The target is a glutaredoxin domain-containing protein from Verrucomicrobiota.

Target sequence: MYFYRPAEREAHTSGLVDVEMRVVLPLFMSSQLTLYSRAMCSWCIDAKDFLQSRGYKFTEIDVGRNRAAYEEMKEISDQSYVPTLVAGEEVLANFDVEQLEKFLDEHRIEP

Starting minibinder sequence: VNKLSSKAARKRVERGLNALLTGIEYGEPDEEEAMQFSAEELEAMIALLESMPGVSPEEVERARAVFEEIIRRQ

Folding the sequences together gives this model.
């Protein structure tokens, strides 16, 4: 869960609101990335390589080794394909690296 | 009317097999998704699965049974 406390909000207000809030908020409030993957999935490998090479932080979950995670992925994305990326409330499913790059750009998700 | 390019057709089969295989491994085949594939695509998935290293004959048989049932319904 994001952290934003009333005291921190007041501190931000007393400081440089536009500059400090934009810098601090994007860094601390960046979408938590969860990548659902499995073994023997070439596009999953491509997605991981892309995210790692660009400095994104993410949690990887192998749905072939974790039935609960597989069921969670299906519920969240309403489909069963990997790779599936969850970024806060946004979901990208059944994607290649080109779609991944566009998704990250569209939602202003930065490393 | 072009069905699919050879590259695009391969990607579709690979992605479909990967997705369908996960459900089959857990004993919960996604039959609705499998119905989205043609008989030719499902047969290609079986062939691809048979060629993959580390796949047991039991895994191939489970997947074949599911795919053949879907093919029969089409």
């Amino acid at each position: 869960m994001y952290f934003y406390r009333p005291a921190e909000r007041e501190a931000h207000t007393s400081g440089l609101v536009d500059v400090e809030m934009r810098v601090v908020l994007p860094l601390f409030m960046s979408s938590q990335l969860t990548l659902y993957s499995r073994a023997m999935c070439s596009w999953c490998i491509d997605a991981k390589d892309f995210l790692q090479s660009r400095g994104y932080k993410f949690t990887e979950i192998d749905v072939g080794r974790n039935r609960a995670a597989y069921e969670e992925m299906k519920e969240i994305s309403d489909q069963s394909y990997v790779p599936t990326l969850v970024a806060g409330e946004e979901v990208l499913a059944n994607f290649d690296v080109e779609q991944l790059e566009k998704f990250l750009d569209e939602h202003r998700i930065e490393p | 009317v072009n069905k699919l390019s050879s590259k695009a057709a391969r990607k579709r089969v690979e992605r479909g097999l990967n997705a369908l295989l996960t459900g089959i491994e857990y004993g919960e085949p996604d039959e609705e998704e499998a119905m989205q594939f043609s008989a030719e695509e499902l047969e290609a998935m079986i062939a691809l699965l048979e060629s993959m290293p580390g796949v047991s004959p039991e895994e191939v048989e489970r997947a074949r049974a599911v795919f053949e049932e879907i093919i029969r319904r089409q």

All structures and effects described here come from computation, not from experiment.

The first variant puts Glu14→Lys into helix 1 of the starting design, which serves as the template until a variant outperforms it. The binder's Glu14 only grazes the target's Ser42. Basically, Glu14→Lys pushes predicted binding downward. The model cannot place this variant on the target with confidence, and the faint original contact does not explain why. The template keeps Glu14.

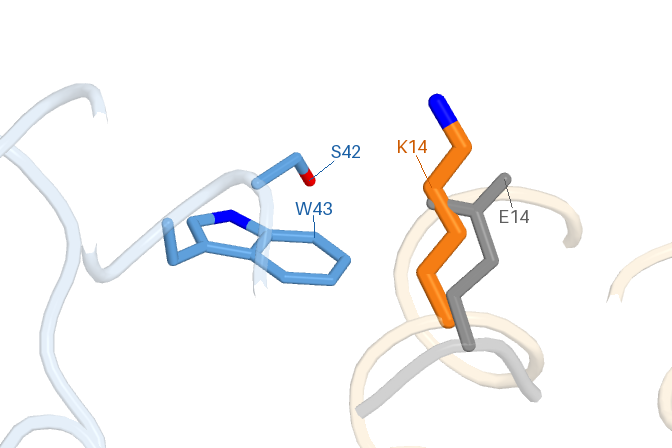
Glu14→Lys beside target Ser42 and Trp43, with the old side chain in gray, the new one in orange and target residues in blue. Each close-up shows one of several predicted models, with close polar atoms joined by dashes; only those that persist from model to model count as bonds in the text.

Leu21→Tyr changes a helix 1 residue that just brushes the target's Arg38. With the tyrosine in place, the binder is predicted to hold the target more loosely. The ring lies against target Arg38 and Met40, but the binder's Arg15 loses its contact with target Phe95, including a backbone hydrogen bond. The extra bulk may shift the helix, trading a local gain for a loss farther along. Leu21 stays.

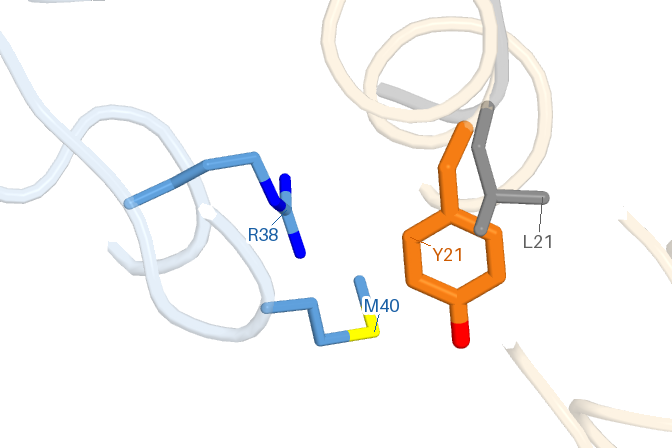
Leu21→Tyr with target Arg38 and Met40.

The binder is next altered by Ala19→Ile, where the helix 1 alanine rests against the target's Tyr81. Its predicted grip is thereby loosened a great deal. No reliable bound arrangement emerges. The likely reason is space: a methyl group fits between the helix and the tyrosine ring, whereas a branched isoleucine would push them apart. Ala19 is retained.

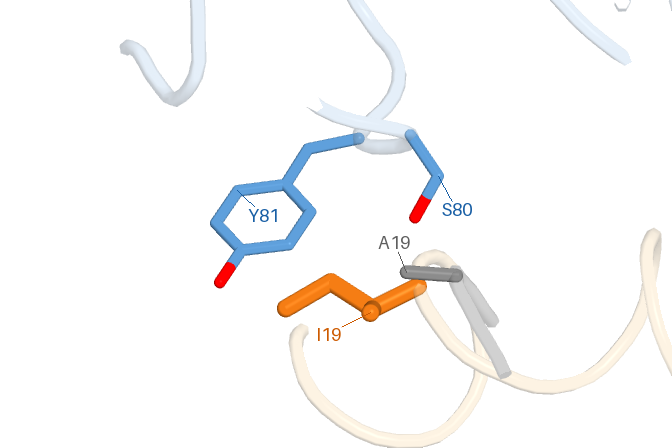
Ala19→Ile next to target Ser80 and Tyr81.

Glu33→Asp shortens a helix 2 side chain that leans on the target's Tyr81 and hydrogen-bonds to it. The substitution is computed to be unfavorable for binding. Aspartate still touches the ring but makes no hydrogen bond, and the bond from binder Arg15 to the target's Phe95 backbone also disappears. Since the charge is the same, the missing methylene probably leaves the carboxylate short of its partner. The template is unchanged.

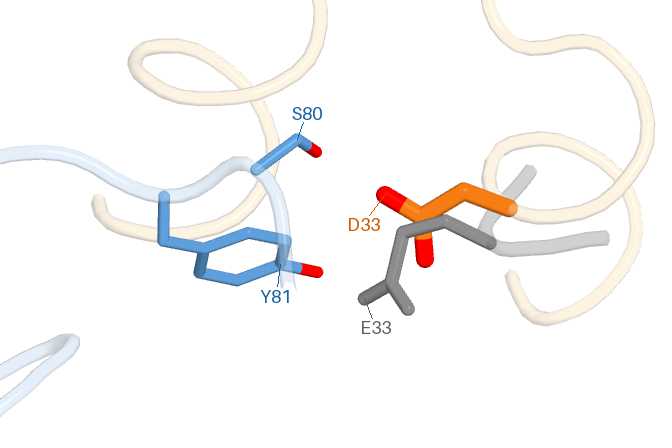
Glu33→Asp near target Ser80 and Tyr81.

Glu28→Tyr falls in a binder loop, where the glutamate forms a salt bridge with the target's Arg67 while sitting near the similarly charged Glu71. By the model's reckoning, this variant is a weaker binder than the template. Tyrosine lies along target Arg67, Tyr70 and Glu71 and hydrogen-bonds to Glu71, while binder Arg15 slips off target Phe95. The new contacts apparently do not make up for the salt bridge, and Glu28 remains.

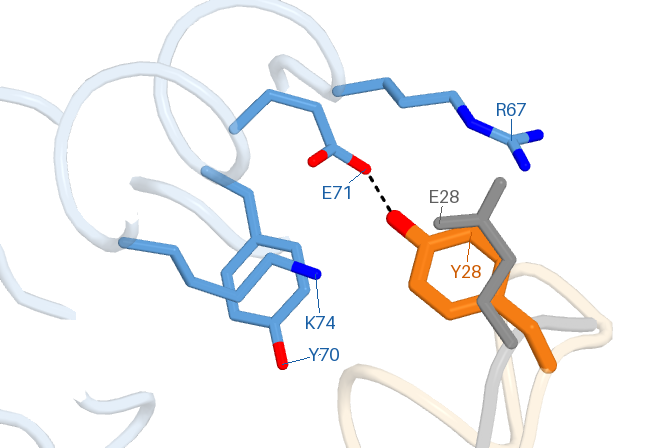
Glu28→Tyr among target Arg67, Tyr70, Glu71 and Lys74.

Tyr26→Asp replaces a helix 1 ring that nestles among the target's Val63, Gly64, Arg67 and Tyr70, with its hydroxyl bonding to the backbone of Val63, Gly64, Asn66 and Arg67. On a quick computational pass, the substitution seems to hurt binding badly. The variant finds no dependable position on the target. Aspartate is presumably too short to fill the site or reach those backbone groups, so the template keeps Tyr26.

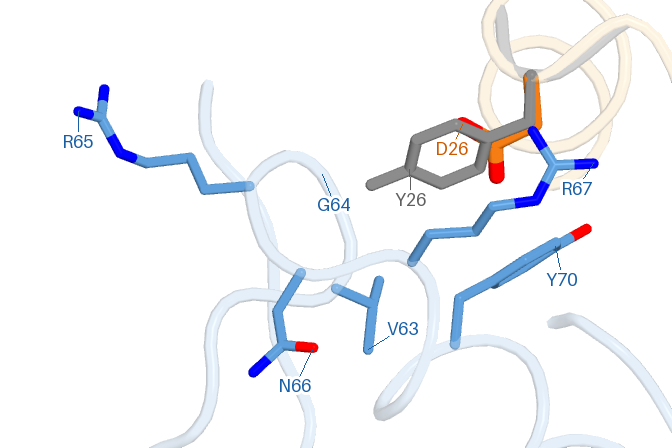
Tyr26→Asp laid onto the template's pose, with target Val63 through Arg67 and Tyr70.

Arg15→His changes a helix 1 residue that contacts the target's Trp43, Tyr81, Asn94 and Phe95, hydrogen-bonding to Asn94 and to the Phe95 backbone. Basically, Arg15→His pushes predicted binding sharply upward. Histidine gives up the Asn94 bond and the packing against Phe95, but retains the backbone bond and still sits against Trp43, Tyr81 and Asn94. Its neighbors gain too: binder Lys11 now touches target Phe95 and bonds to Gln99, and binder Glu14 bonds to target Trp43. A compact polar ring plausibly suits this aromatic site and lets the helix settle more closely. This variant becomes the template.

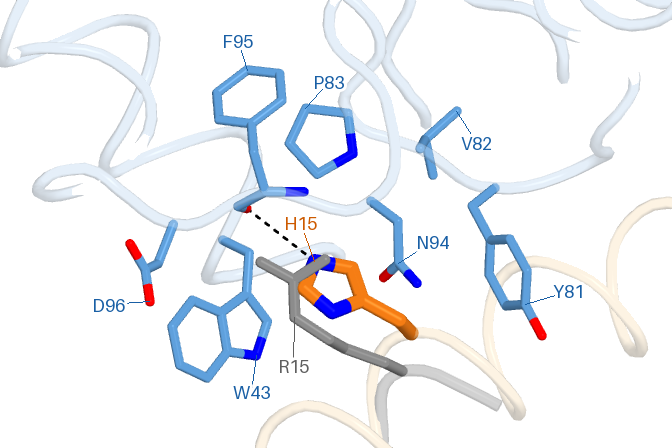
Arg15→His surrounded by target Trp43, Tyr81, Asn94 and Phe95.

In the new template, Lys11→Gln removes a helix 1 lysine that runs along the target's Trp43 and Phe95 and hydrogen-bonds to Gln99 and the Asn94 backbone. Once glutamine is there, the modelled binder attaches more loosely. Of the lysine's partners, only Trp43 remains. Binder Glu14 also lets go of target Trp43, and binder His15 of target Asn94, though Tyr26 and Glu33 pick up contacts elsewhere. The site seems to need lysine's long reach and terminal amine, and Lys11 is kept.

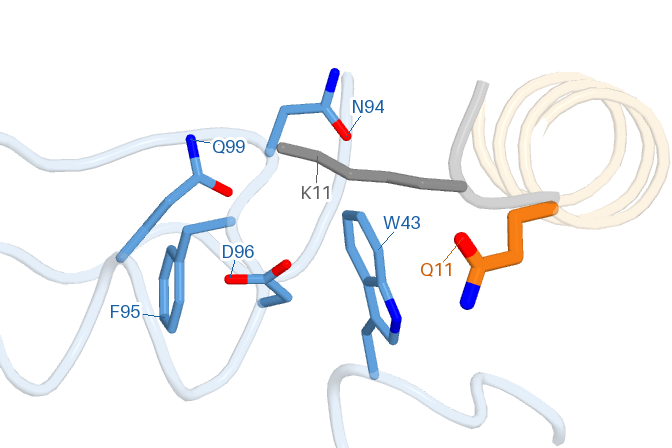
Lys11→Gln with target Trp43, Asn94, Phe95, Asp96 and Gln99.

The binder is then altered by His15→Ile, at the ring that touches target Trp43, Tyr81 and Asn94 and bonds to the Phe95 backbone. Its computed hold on the target is greatly weakened. Isoleucine reaches only Trp43, and binder Lys11 loses target Phe95 and Gln99. Arginine and histidine can both donate a hydrogen bond to the backbone and isoleucine cannot, which suggests that hydrophobic bulk alone is not enough here. His15 stays.

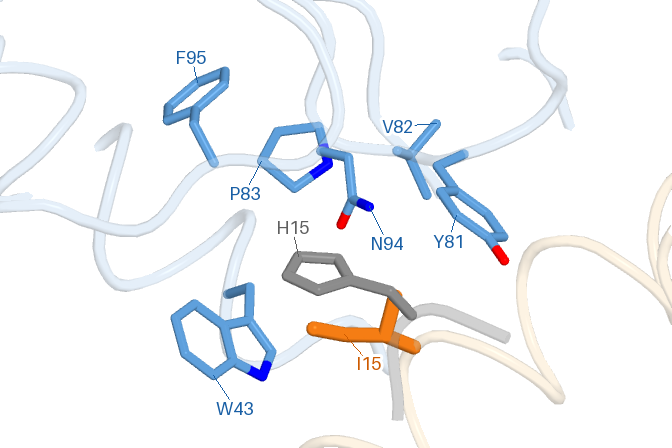
His15→Ile with target Trp43, Tyr81, Asn94 and Phe95.

Glu33→Ala trims the helix 2 glutamate, which in this template hydrogen-bonds to the target's Ser80. The substitution is predicted to be strongly unfavorable for binding. Alanine makes no lasting contact with the target, binder Lys11 loses target Phe95 and Gln99, and binder His15 loses its bond to the Phe95 backbone. Glu33 may therefore act as a brace that keeps helix 1 seated. It remains in the template.

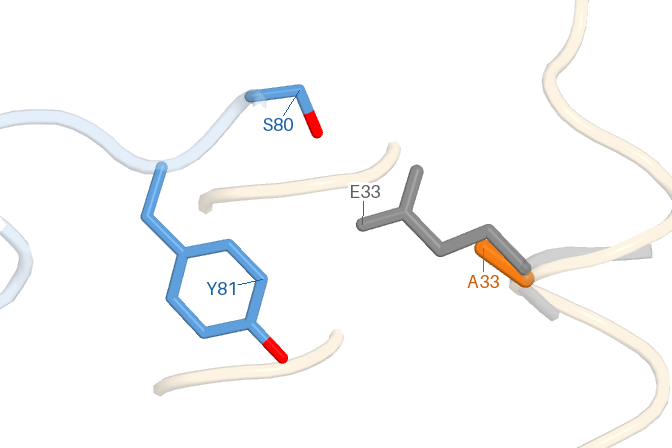
Glu33→Ala beside target Ser80 and Tyr81.

Lys11→Tyr offers an aromatic ring in place of the lysine that spans target Trp43, Asn94, Phe95 and Gln99. The model rates this variant a far weaker binder than the template. Like glutamine, tyrosine touches only Trp43. Binder Glu33 gains contact with target Tyr81, but binder His15 swaps its backbone partner from Phe95 to Val82. A rigid, uncharged ring apparently cannot follow the lysine's path to its polar partners, so Lys11 is retained.

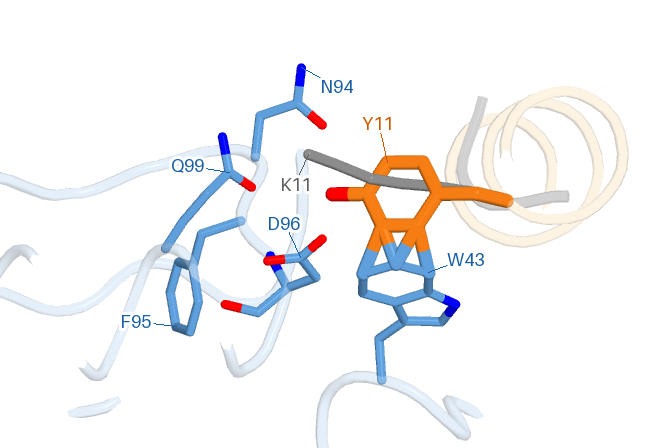
Lys11→Tyr near target Trp43, Asn94, Phe95 and Gln99.

Thr22→Trp enlarges a helix 1 residue that hydrogen-bonds to the target's Arg38 and sits against Tyr70. A quick pass through the model suggests that it hurts binding severely. The variant cannot be positioned on the target with any certainty. The indole is probably too large for the space between these residues, and it also removes the hydroxyl that can bond to Arg38. The template keeps Thr22.

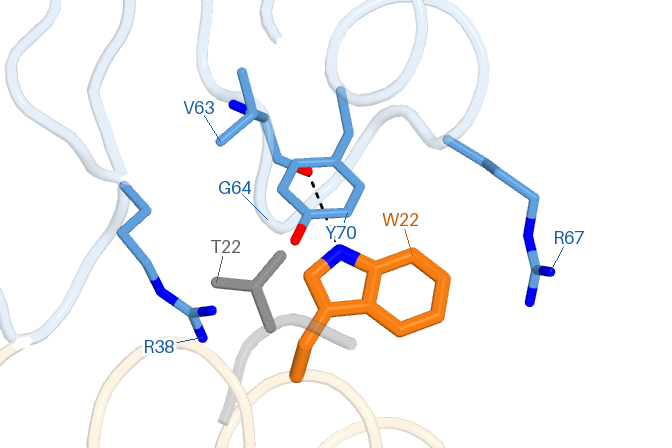
Thr22→Trp with target Arg38, Val63, Gly64, Arg67 and Tyr70.

Glu33→Arg reverses the charge of the helix 2 residue that bonds to target Ser80. Basically, it pushes computed binding steeply downward, leaving no trustworthy model of the complex. Together with the aspartate and alanine variants, this points to a need for a hydrogen-bond acceptor of glutamate's length, which the longer, positive arginine does not supply. Glu33 stays.

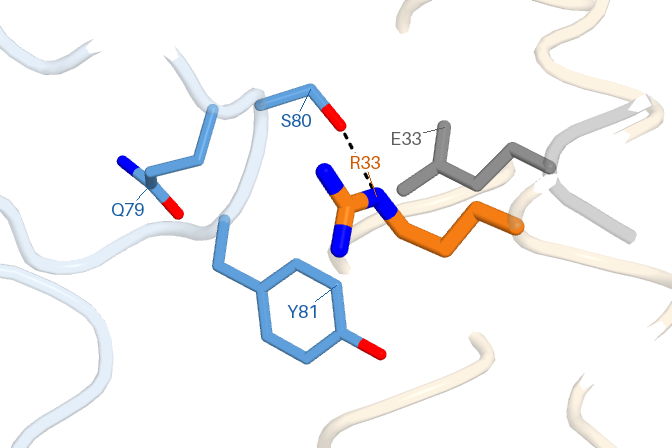
Glu33→Arg near target Gln79, Ser80 and Tyr81.

Tyr26→Asp comes up again, now in the His15 template, where the tyrosine still lies among target Val63, Gly64, Arg67 and Tyr70 and bonds to the nearby backbone. With aspartate in place, the binder is expected to bind much more loosely. Once more the model finds no convincing way to dock it. The improvement around position 15 evidently cannot compensate for emptying this site, and the template is unchanged.

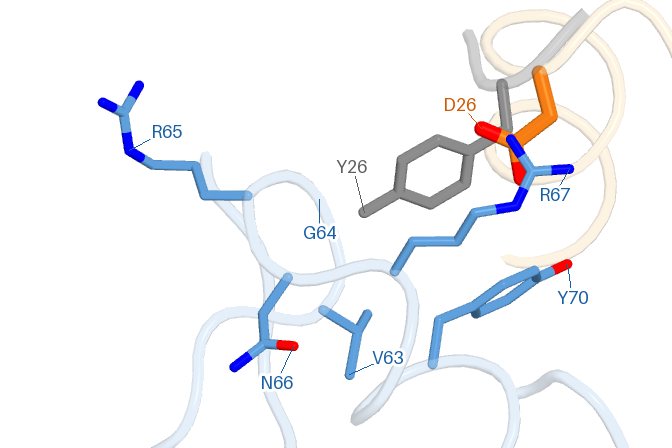
Tyr26→Asp laid onto the His15 template's pose, with target Val63 through Arg67 and Tyr70.

The binder is altered by Tyr26→Phe, which removes only the hydroxyl that bonds to the backbone of target Val63, Gly64, Asn66 and Arg67. Its modelled grip is thereby loosened considerably. The ring still contacts Gly64, Asn66, Arg67 and Tyr70, and its own backbone bonds to Arg67, but the hydroxyl's bonds and the Val63 contact are gone. Binder Ala19 also parts from target Ser80. Filling the site with a ring seems insufficient without the hydroxyl to fasten it. Tyr26 is kept.

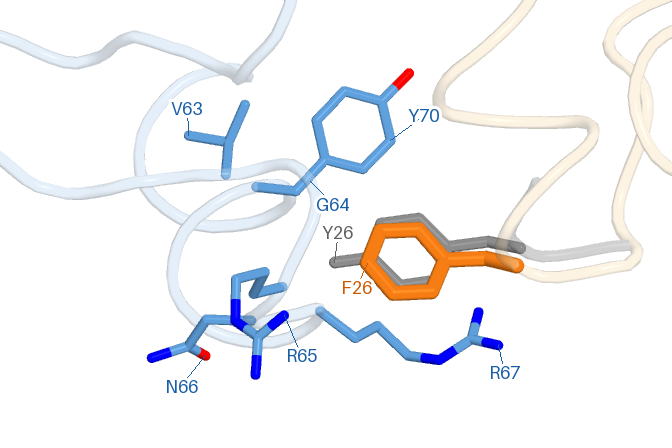
Tyr26→Phe with target Val63 through Arg67 and Tyr70.

Met52→Glu puts a charge into a binder loop, where the methionine rests on the target's Met40. The substitution is predicted to be favorable for binding. Glutamate remains against Met40, and the contact changes lie elsewhere: binder Lys11 gains target Asp96 and binder Glu33 gains target Tyr81, while Glu14 and Ala19 lose their packing against target Trp43 and Ser80, respectively. A small shift of the whole binder may be involved, but the local contacts do not explain the gain. This variant becomes the template, carrying both His15 and Glu52.

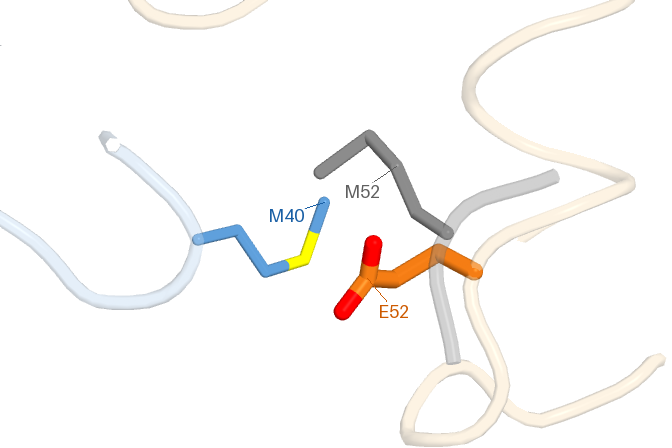
Met52→Glu beside target Met40.

Glu28→Arg flips the charge of the loop residue that pairs with target Arg67 and lies near target Glu71. By the model's estimate, the variant binds far more weakly than the template. Arginine forms a salt bridge with Glu71 but brings its positive charge up to Arg67, and binder Arg10, Lys11 and Glu33 lose contacts with target Trp43, Asp96 and Tyr81, respectively. As with tyrosine here, engaging Glu71 appears a poor exchange for pairing with Arg67. Glu28 remains.

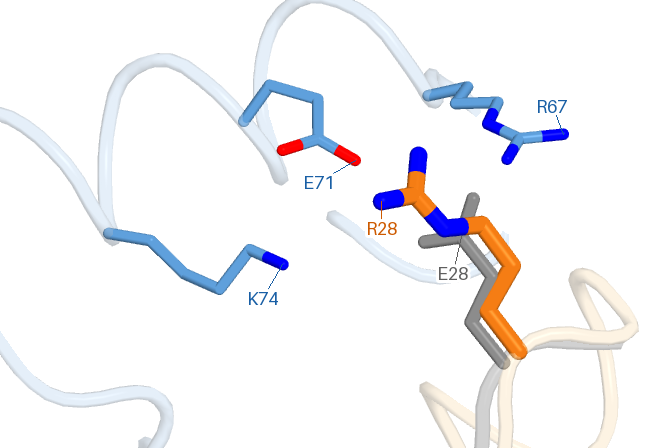
Glu28→Arg with target Arg67, Glu71 and Lys74.

Tyr26→Glu places a flexible acid where the tyrosine fills the site formed by target Val63, Gly64, Arg67 and Tyr70 and bonds to its backbone. On a quick computed pass, it seems to do binding great harm. No well-defined complex results. Although longer than aspartate, glutamate offers neither a flat ring nor a hydroxyl donor, and the nearby positive Arg67 apparently cannot rescue it. Tyr26 stays.

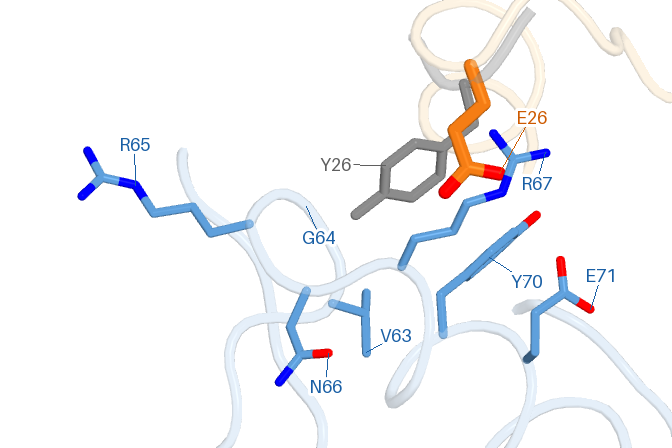
Tyr26→Glu laid onto the template's pose, with target Val63 through Arg67, Tyr70 and Glu71.

Asn18→Glu lengthens and charges a helix 1 residue that sits against the target's Arg38 and Cys41. Basically, Asn18→Glu drives predicted binding a long way down. Glutamate forms no salt bridge with Arg38 and instead lies against Met40 and Cys41. Binder Arg10 loses target Trp43, and binder Lys11 loses its salt bridge with target Asp96. A charge is probably costly beside these nonpolar side chains, and the added length may displace the helix. The template keeps Asn18.

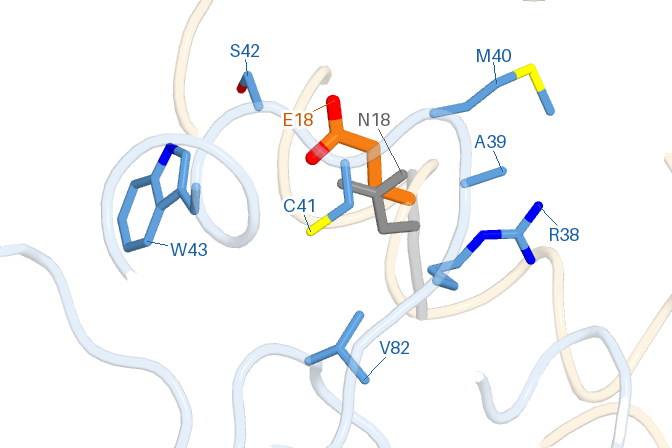
Asn18→Glu with target Arg38, Met40, Cys41 and Trp43.

The best design overall combines Arg15→His and Met52→Glu. It is predicted to bind far better than the starting design, and its interface is modelled with confidence.

Final sequence: VNKLSSKAARKRVEHGLNALLTGIEYGEPDEEEAMQFSAEELEAMIALLESEPGVSPEEVERARAVFEEIIRRQ

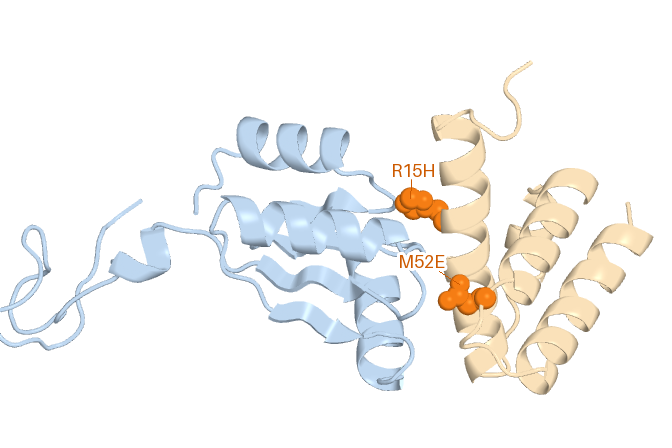
The final complex, with the target in pale blue, the binder in pale orange and the substituted His15 and Glu52 side chains as orange spheres.

The predictions favor a binder whose helix 1 holds the target in two main places. At one end, His15 supplies a compact ring that donates a hydrogen bond to the target's Phe95 backbone, and Lys11 supplies a long, positive side chain that reaches Asp96 and Gln99. Binder Lys7, Arg10 and Glu14 join them around target Trp43. At the other end, position 26 calls for tyrosine, with its ring against target Arg67 and Tyr70 and its hydroxyl bonded to the surrounding backbone.

Between these anchors, the model prefers small, uncharged side chains: Asn18 at target Cys41, Ala19 at Tyr81 and Thr22 at Arg38 and Tyr70. Glutamates provide the flanking support, with binder Glu25 paired to target Arg38, Glu28 paired to Arg67 and Glu33 reaching Ser80 or Tyr81. Glutamate is also preferred to methionine at position 52, for reasons that remain unclear.

The computed results argue against added bulk at binder positions 19, 21 and 22, acids at 18 and 26, and charge reversal at 14, 28 or 33. They also disfavor shortening Glu33 or giving up the hydrogen-bond donors of Lys11, His15 and Tyr26, even when the replacement still touches the target.